A phenylalanine in a loop anchors one side of the binding site on this target, a PemK/MazF family toxin of a type II toxin-antitoxin system from a Saprospiraceae bacterium. The site also takes in leucines from the strands, an acidic loop and the face of a helix. The binder was a nanobody, altered by one or two swaps at a time, and each design was compared with the best so far, called the baseline. All structures and outcomes here were computed from models of the interface, and none was measured.

Target sequence: MVMLKKTAFTINYDNMHRFGDLVLVSFPFTDASGIKKRPALVLLDFEDGDVLATRVSTQSNGSEFDVDIADWQASGLLAPSFARLHKMATLSSSLIEKKLGTLSRQDAPKIKYKLQQLVETIIK

Starting nanobody: DVQLQASGGGSVQAGGSLRLSCVASQNLSDFIGQGWYRQVPGSQRERVALIFLVLTMYAGSVEGRFTISRDNAKNSIYLQMNNLKPEDSAVYYCRAEDMETYWGQGTQVTVSS

Predicted complex (target, then binder):
Amino acid sequence: MVMLKKTAFTINYDNMHRFGDLVLVSFPFTDASGIKKRPALVLLDFEDGDVLATRVSTQSNGSEFDVDIADWQASGLLAPSFARLHKMATLSSSLIEKKLGTLSRQDAPKIKYKLQQLVETIIK
Amino acid sequence: DVQLQASGGGSVQAGGSLRLSCVASQNLSDFIGQGWYRQVPGSQRERVALIFLVLTMYAGSVEGRFTISRDNAKNSIYLQMNNLKPEDSAVYYCRAEDMETYWGQGTQVTVSS
């Protein structure tokens, strides 16, 4: 039986999230009857209980800031998905239910490049 | 697989300055984040300064006194620490972040009153 491996060598930083983590986020409905769970991509842990994350979706509407996650299956997603980088938000890390996986070495550079372009667009 | 070597620590009197250096074995600009952390015994490491993409961020306790910088030609990041206070005494660690996190070995900074 294969169990989850934990590295005993990591300090508080292993309890933090890092760029490239694909996570399942729980959002309560406003009607108070249910919780929706959505994948998100962690961009940065602020280390104050909040993370910067962006929406992950199986739908794209053609934005230049939608980046395909080519290795979605290896990254723990259930279907071909996009990182919607313009749909970023600060989330309480308490809303993260679990880590699904991590971006591949192929997908991470595409995300980083588009993130830099988005930031440069915002601050110009 | 990424090696980081931090240096530049030492002892100074309050009000003094130090400059920490961290040299990497790989191009630091390939990482999404590079930063400096510090740790006092018995406490968690805390982030002191971060370069995230093109942005810099600082802990409130050091803002205006500390400056992080990167020199891509030397594959290094630096922390210029001015107007040092006894509360700044700690072991300082550099960090590079991508989907993995890499830490340098610590360098001790001691600020005496």

Residues are numbered sequentially along each chain, not by an antibody scheme. In the starting model, the binding loops CDR1 and CDR3 met target Phe19 and Lys112, CDR2 covered the strand leucines and the helix, and framework Tyr37 and Arg47 engaged target Glu47.

## Design 1: position 32

The CDR1 swap p.Ile32Leu gave a far poorer predicted binder. Leucine kept the contacts of isoleucine with target Phe19 and Lys112 and added Leu115, while contacts shifted in the other two loops. These changes did not readily explain the loss, although the site may prefer the β-branched shape of isoleucine. Ile32 was retained.

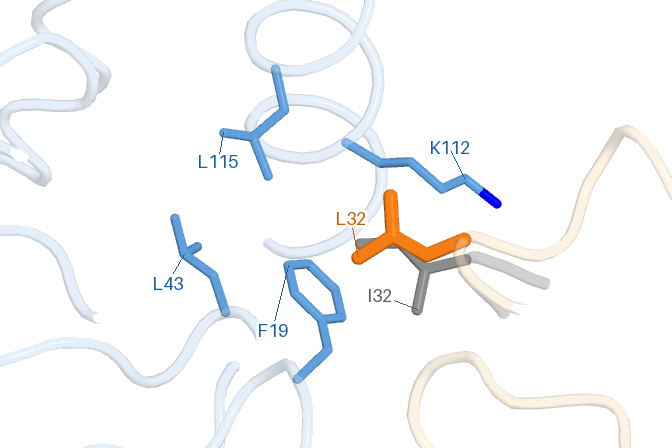
The p.Ile32Leu swap, with the old side chain in gray, the new one in orange, and target Phe19, Leu43, Lys112 and Leu115 in blue. Each close-up shows one of several predicted models, with close polar atoms joined by dashes; the description keeps to bonds found in a majority of the models.

## Design 2: position 98

With p.Asp98Gly in CDR3, the nanobody was predicted to bind much more weakly. Aspartate had formed a salt bridge with target Lys112, whereas glycine only grazed Phe19. Binder Ile32 also left that lysine, and binder Glu97 lost its hydrogen bond to the Phe19 backbone. The missing charge and a more flexible loop probably both contributed, and the swap was dropped.

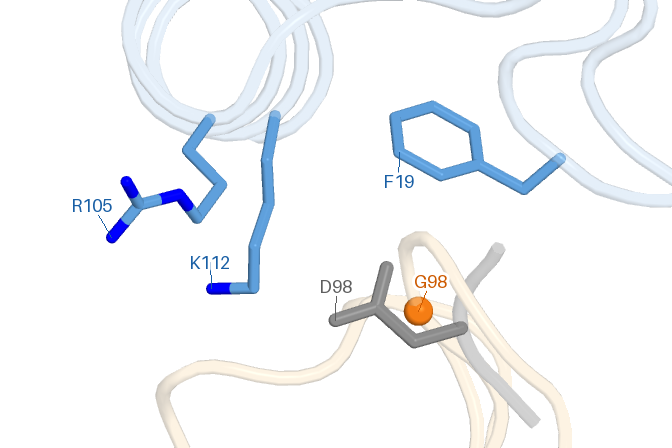
The p.Asp98Gly swap beside target Phe19, Arg105 and Lys112.

## Design 3: positions 53 and 98

The pair p.Leu53Gln + p.Asp98Tyr was predicted to destabilize the complex greatly and was discarded. In the baseline, CDR2 Leu53 lay against target Leu115 and Gln116, and Asp98 paired with target Lys112. The variant could not be placed reliably, so the cost may have come from lost nonpolar packing, lost charge or both.

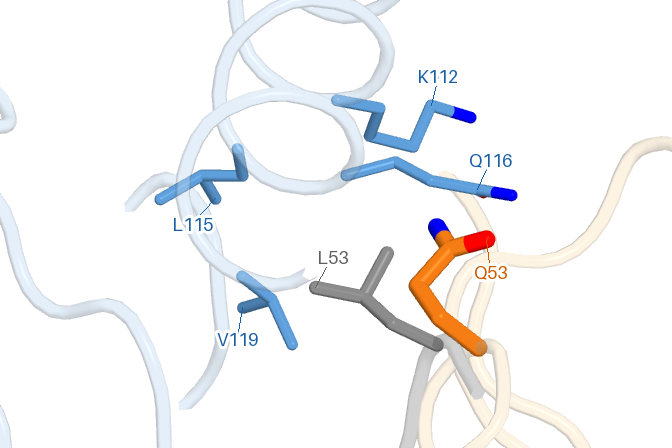
The p.Leu53Gln swap near target Leu115, Gln116 and Val119, with the variant laid onto the earlier pose.

## Design 4: positions 52 and 98

Combining p.Phe52Trp + p.Asp98Gly left predicted binding about the same. Glycine again gave up the salt bridge to target Lys112. In CDR2, tryptophan kept the packing of phenylalanine against target Leu43 and Leu44, reached target Leu52 and Leu115, and hydrogen-bonded to the Leu43 backbone. Because the glycine alone had been very costly, tryptophan appeared to compensate for it. The baseline nevertheless stayed unchanged.

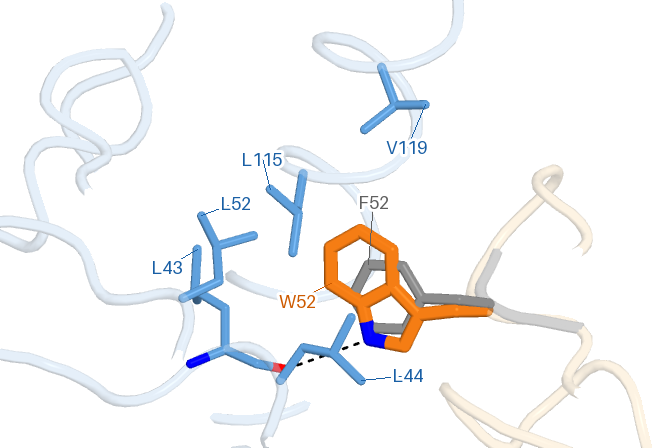
The p.Phe52Trp swap among target Leu43, Leu44, Leu52 and Leu115.

## Design 5: position 98

A much poorer predicted binder resulted from p.Asp98Ala. No dependable pose emerged, but alanine cannot supply the charge that had paired with target Lys112. Since alanine lacks the unusual flexibility of glycine, the missing carboxylate became the likelier cause of both losses. Asp98 stayed.

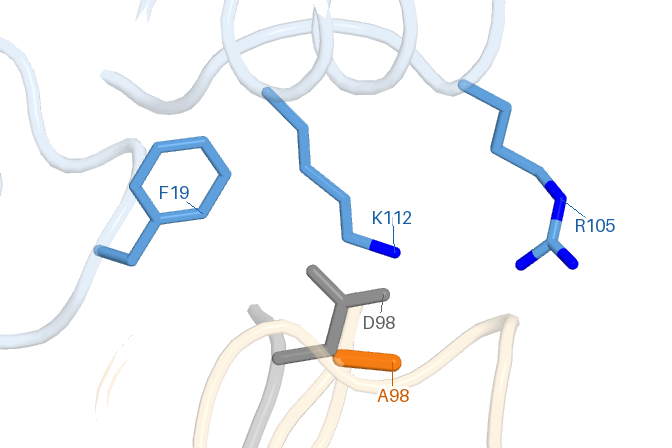
The p.Asp98Ala swap with target Phe19, Arg105 and Lys112.

## Design 6: position 99

The CDR3 swap p.Met99Ser was predicted to destabilize the complex severely. Methionine had nestled among target Phe19, the stretch from Thr102 to Arg105, and Ala108. The new binding geometry was uncertain, but a short, polar serine presumably could not fill that space, and it was not kept.

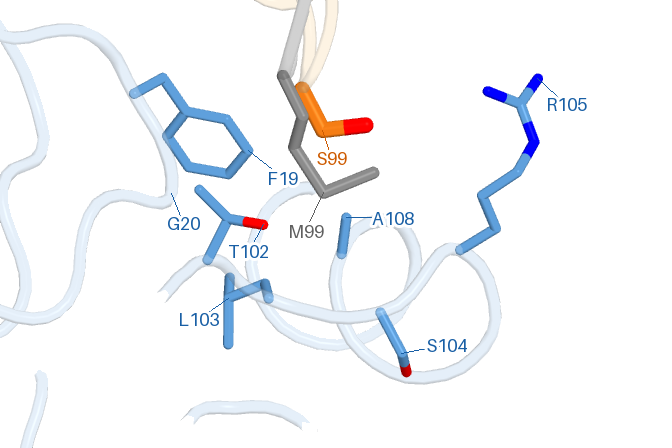
The p.Met99Ser swap amid target Phe19, Thr102, Leu103, Arg105 and Ala108.

## Design 7: position 52

Carrying p.Phe52Leu, the nanobody was predicted to bind far more weakly. The aromatic ring had rested on target Leu43 and Leu44, and its replacement yielded no trustworthy pose. Leucine is also nonpolar, which suggested that size or a flat ring mattered here as well. The baseline stood.

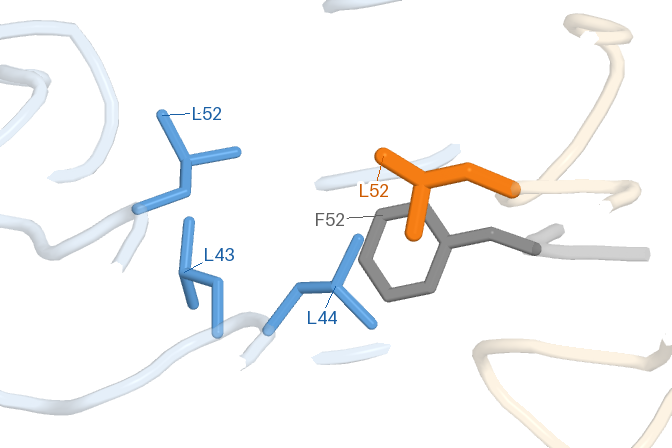
The binder's p.Phe52Leu swap facing target Leu43, Leu44 and Leu52.

## Design 8: position 55

In CDR2, p.Leu55Lys produced a much poorer predicted binder and was set aside. Leucine had touched Val119 on the target helix. The position of the lysine could not be established, but bringing a charge against a nonpolar side chain probably carried a desolvation cost.

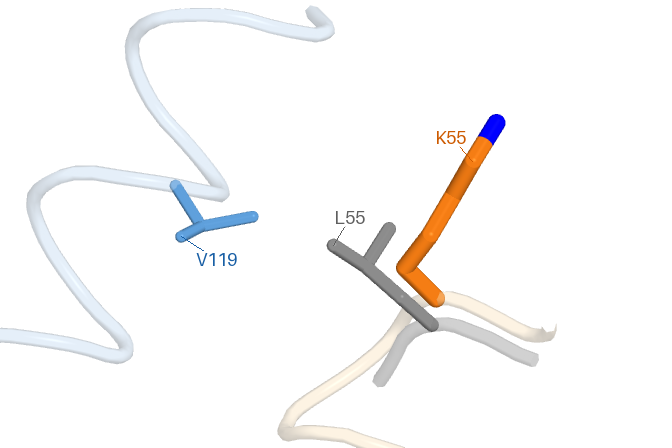
The p.Leu55Lys swap next to target Val119.

## Design 9: positions 32 and 52

Together, p.Ile32Val + p.Phe52Leu were predicted to destabilize the complex sharply. Both shrank side chains that had packed against the target, the first at Phe19 and Lys112 and the second at Leu43 and Leu44, and the resulting pose was unreliable. The leucine swap had been very damaging alone, so the effect of valine remained unknown. Neither was adopted.

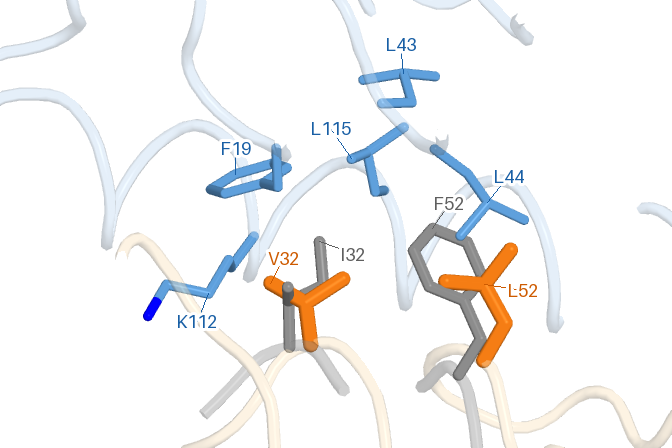
The p.Ile32Val + p.Phe52Leu swaps with target Phe19, Leu43, Leu44 and Lys112.

## Design 10: positions 54 and 101

With p.Val54Ile + p.Thr101Ile, the nanobody was predicted to bind more tightly. In CDR2, valine had contacted target Gln116, and the longer isoleucine extended along the helix to Val119, Glu120 and Ile123. In CDR3, Ile101 settled against target Arg18, which threonine had only brushed. The added packing apparently outweighed a lost salt bridge between binder Arg95 and target Glu47, though neither swap could be credited separately. Both entered the baseline.

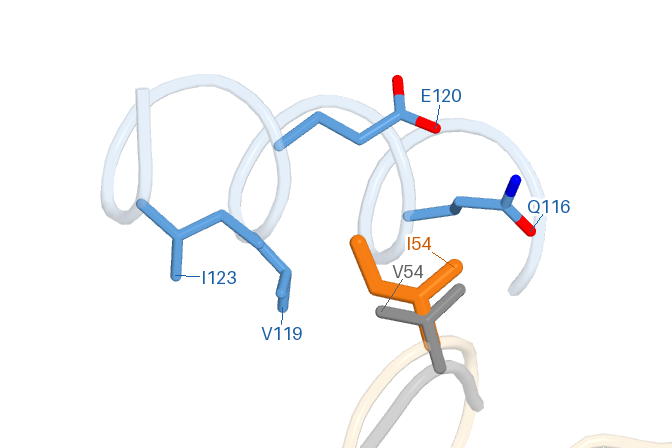
The p.Val54Ile swap alongside target Gln116, Val119, Glu120 and Ile123.

## Design 11: position 52

Introduced on its own, p.Phe52Trp made a better predicted binder. As in design 4, the larger ring spread beyond target Leu43 and Leu44 to target Leu52 and Leu115. It also hydrogen-bonded to the Leu43 backbone, as an indole NH can and a phenyl ring cannot. Binder Leu50 lost touch with target Leu44, seemingly an affordable trade, and Trp52 joined Ile54 and Ile101 in the baseline.

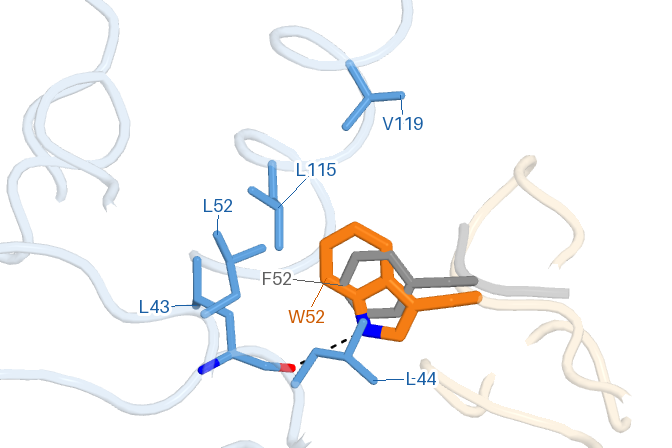
The p.Phe52Trp swap with target Leu43, Leu44, Leu52, Leu115 and Val119.

## Design 12: position 99

Predicted binding was essentially unchanged by p.Met99Leu. Like methionine in this baseline, leucine contacted target Phe19, Arg105 and Ala108, while exchanging Thr102 for Leu103. Set beside the serine result, this suggested a need for nonpolar bulk more than for methionine itself. Met99 remained.

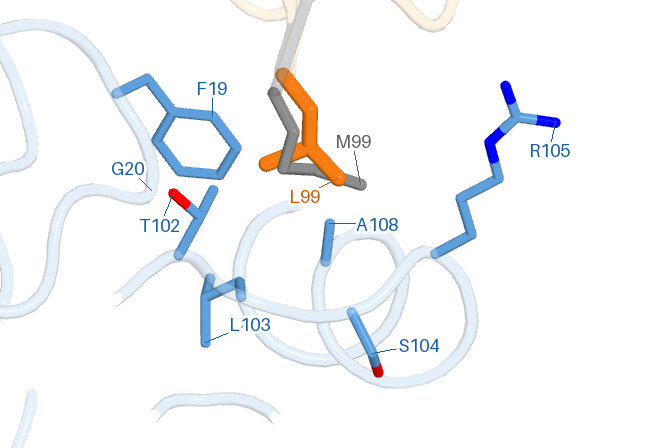
The p.Met99Leu swap among target Phe19, Thr102, Leu103, Arg105 and Ala108.

## Design 13: positions 28 and 55

The pair p.Leu28Ile + p.Leu55Ile gave a comparable predicted binder and was not carried forward. CDR1 position 28 made no consistent target contact with either side chain, and Ile55 met target Val119 just as leucine had. That contact seemed to tolerate a change of shape when it stayed nonpolar.

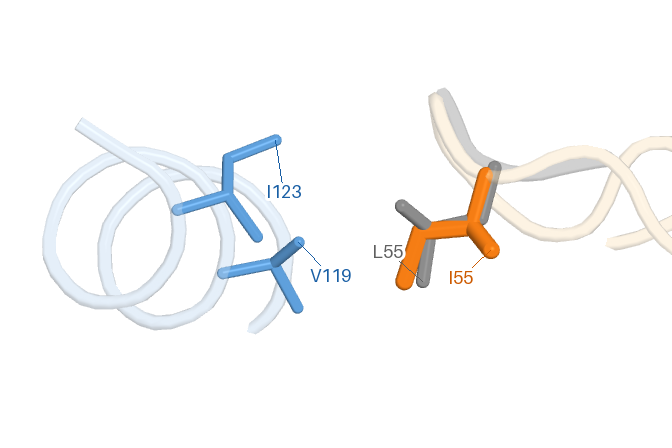
The p.Leu55Ile swap beside target Val119 and Ile123.

## Design 14: positions 95 and 99

The CDR3 swaps p.Arg95Ile + p.Met99Asn were predicted to destabilize the complex greatly. Position 95 had no stable target partner before or after. Asn99 hydrogen-bonded to the backbone of target Leu103 and still touched Ala108, but gave up Phe19, Thr102 and Arg105. The polar bond probably could not repay the lost packing, although an indirect effect of Ile95 was also possible. Both were rejected.

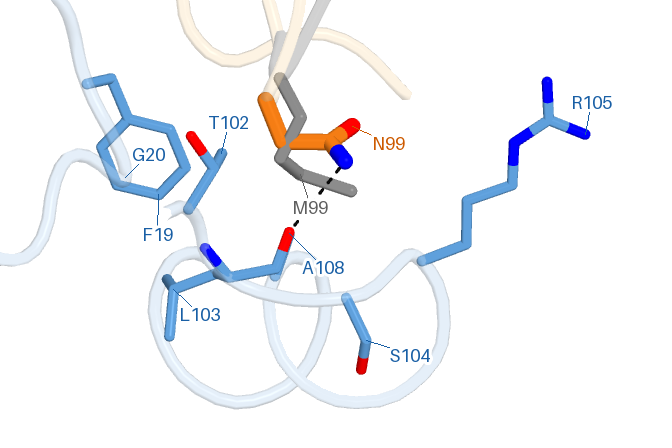
The p.Met99Asn swap near target Phe19, Thr102, Leu103, Arg105 and Ala108.

## Design 15: positions 30 and 97

With p.Asp30Tyr + p.Glu97Tyr, the nanobody was a far poorer predicted binder. CDR1 position 30 kept its backbone hydrogen bond to target Lys112. Tyr97 lost the bond from glutamate to the target Phe19 backbone and merely skimmed Phe19 and Leu44. The salt bridge from binder Asp98 to target Lys112 also disappeared, a plausible cause that could not be assigned to either swap. The baseline held.

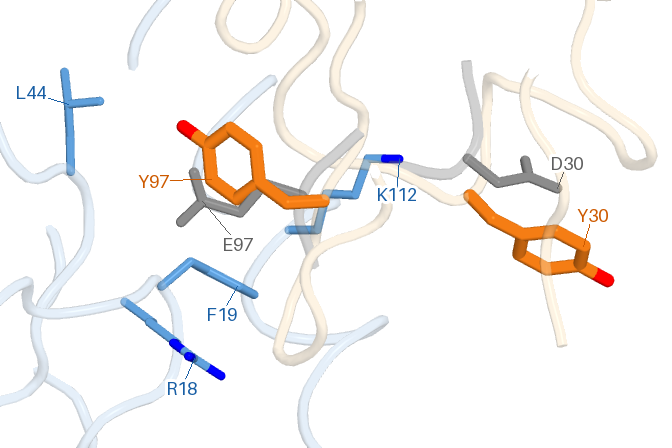
The p.Asp30Tyr + p.Glu97Tyr swaps with target Arg18, Phe19, Leu44 and Lys112.

## Design 16: positions 97 and 100

The variant p.Glu97Leu + p.Glu100Trp was predicted to bind much more weakly and was dropped. Leu97 traded the hydrogen bond to target Phe19 for a glancing contact with Leu44, and Trp100 lost the faint contact of glutamate with target Arg18. Binder Met99 shed most of its packing, while framework Arg45 and Trp103 met target Tyr13. Replacing both acids may therefore have displaced CDR3.

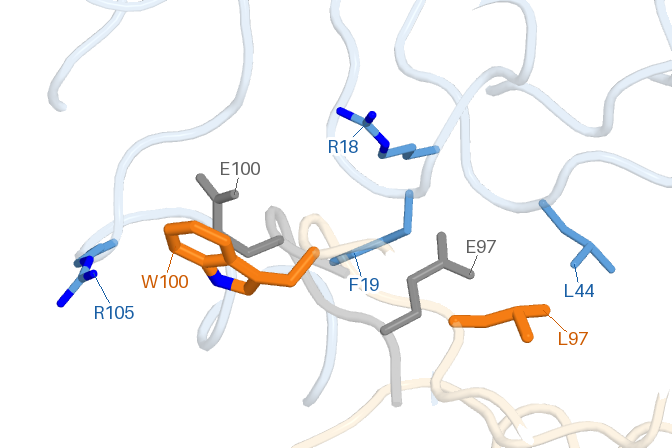
The p.Glu97Leu + p.Glu100Trp swaps near target Arg18, Phe19, Leu44 and Arg105.

## Design 17: positions 53 and 101

Combining p.Leu53Gly + p.Ile101Phe was predicted to destabilize the complex severely. Phe101 kept the contact with target Arg18 and added Met16, but Gly53 no longer reached target Leu115 or Gln116, and binder Trp52 and Ile54 each lost some packing. A loosened CDR2 was the likelier explanation, though neither swap was tested alone. Neither was kept.

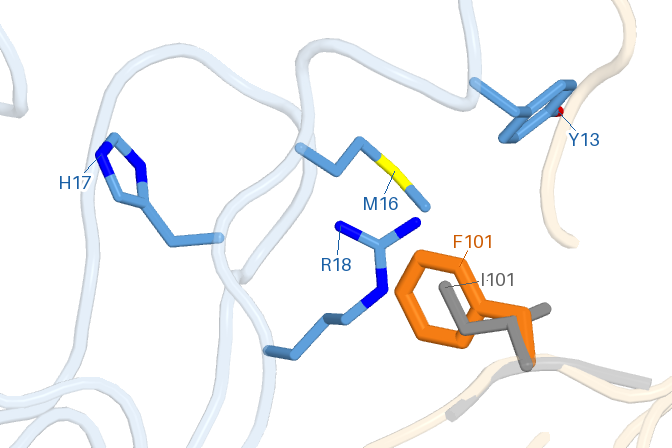
The p.Ile101Phe swap beside target Tyr13, Met16, His17 and Arg18, with the old binder laid onto the new pose.

## Design 18: positions 52 and 101

The swaps p.Trp52Leu + p.Ile101Asn yielded a much poorer predicted binder and were discarded. The new leucine lost the hydrogen bond to target Leu43 and the broad packing of the indole, scarcely reaching Leu44. Asn101 replaced packing against target Arg18 with marginal contacts to Tyr13, Asp14 and Arg18. The result agreed with design 7, although asparagine may have added to the cost.

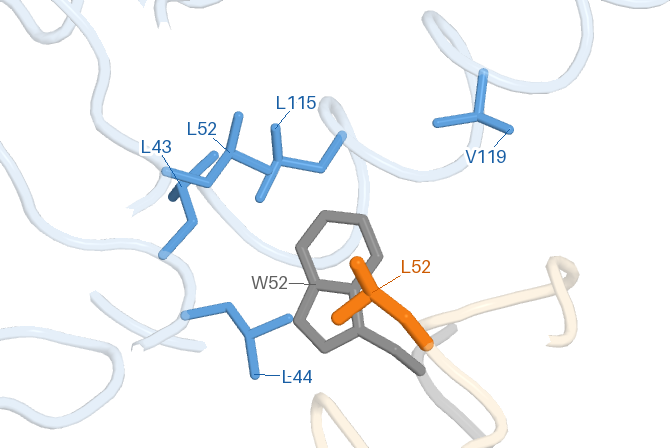
The binder's p.Trp52Leu swap among target Leu43, Leu44, Leu52 and Leu115.

## Design 19: position 97

Shortening a CDR3 side chain with p.Glu97Asp left predicted binding about level. Aspartate lost the hydrogen bond to the target Phe19 backbone and found no regular partner, while binder Arg95 regained its salt bridge to target Glu47. The hydrogen bond thus appeared dispensable here, perhaps because the negative charge was preserved. Glu97 stayed.

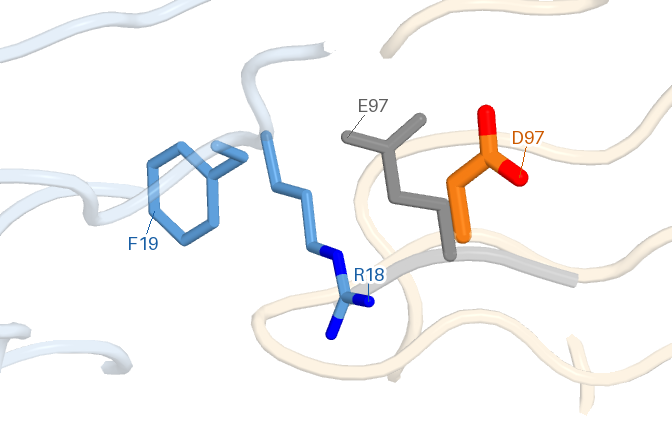
The p.Glu97Asp swap with target Arg18 and Phe19.

## What the predictions favored

The best overall was design 11, carrying p.Phe52Trp + p.Val54Ile + p.Thr101Ile. It was predicted to bind far more tightly than the starting nanobody, and its interface was modelled with confidence.

Final nanobody: DVQLQASGGGSVQAGGSLRLSCVASQNLSDFIGQGWYRQVPGSQRERVALIWLILTMYAGSVEGRFTISRDNAKNSIYLQMNNLKPEDSAVYYCRAEDMEIYWGQGTQVTVSS

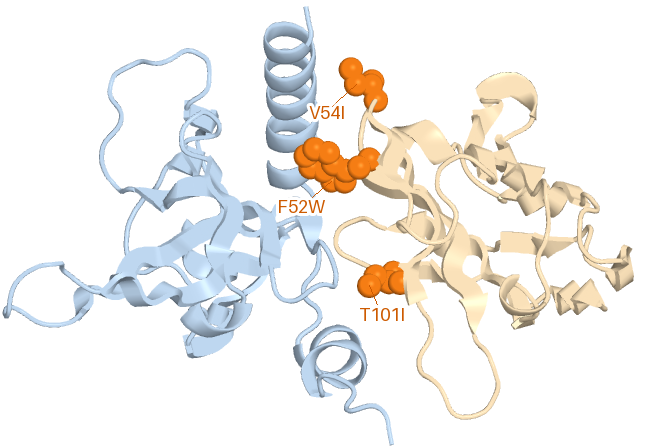
The whole final complex, with the target in pale blue, the binder in pale orange, and side chains that differ from the start as orange spheres.

The predictions favored a bulky, nonpolar CDR2. Tryptophan at binder position 52 gave the only gain traced to a single swap, covering the target's leucines while bonding to the Leu43 backbone. Binder Leu53, Ile54 and either leucine or isoleucine at 55 continued this surface along the target helix, although Ile54 was favored only in a joint test with Ile101, which lay against target Arg18.

Around target Phe19, the models preferred isoleucine at binder position 32, methionine or leucine at 99, and aspartate at 98 to pair with target Lys112. Either acid served at binder position 97. Framework Tyr37 and Arg47 still held target Glu47 but were never varied.

The predictions argued against shrinking binder position 52, removing the charge at 98, and putting lysine at 55 or a small polar residue at 99. Paired swaps also warned, less firmly, against replacing Leu53 or removing the acid at 97. Added contacts alone did not ensure a better predicted binder, and the gains came from larger nonpolar side chains that extended the packing while leaving the salt bridge to target Lys112 intact.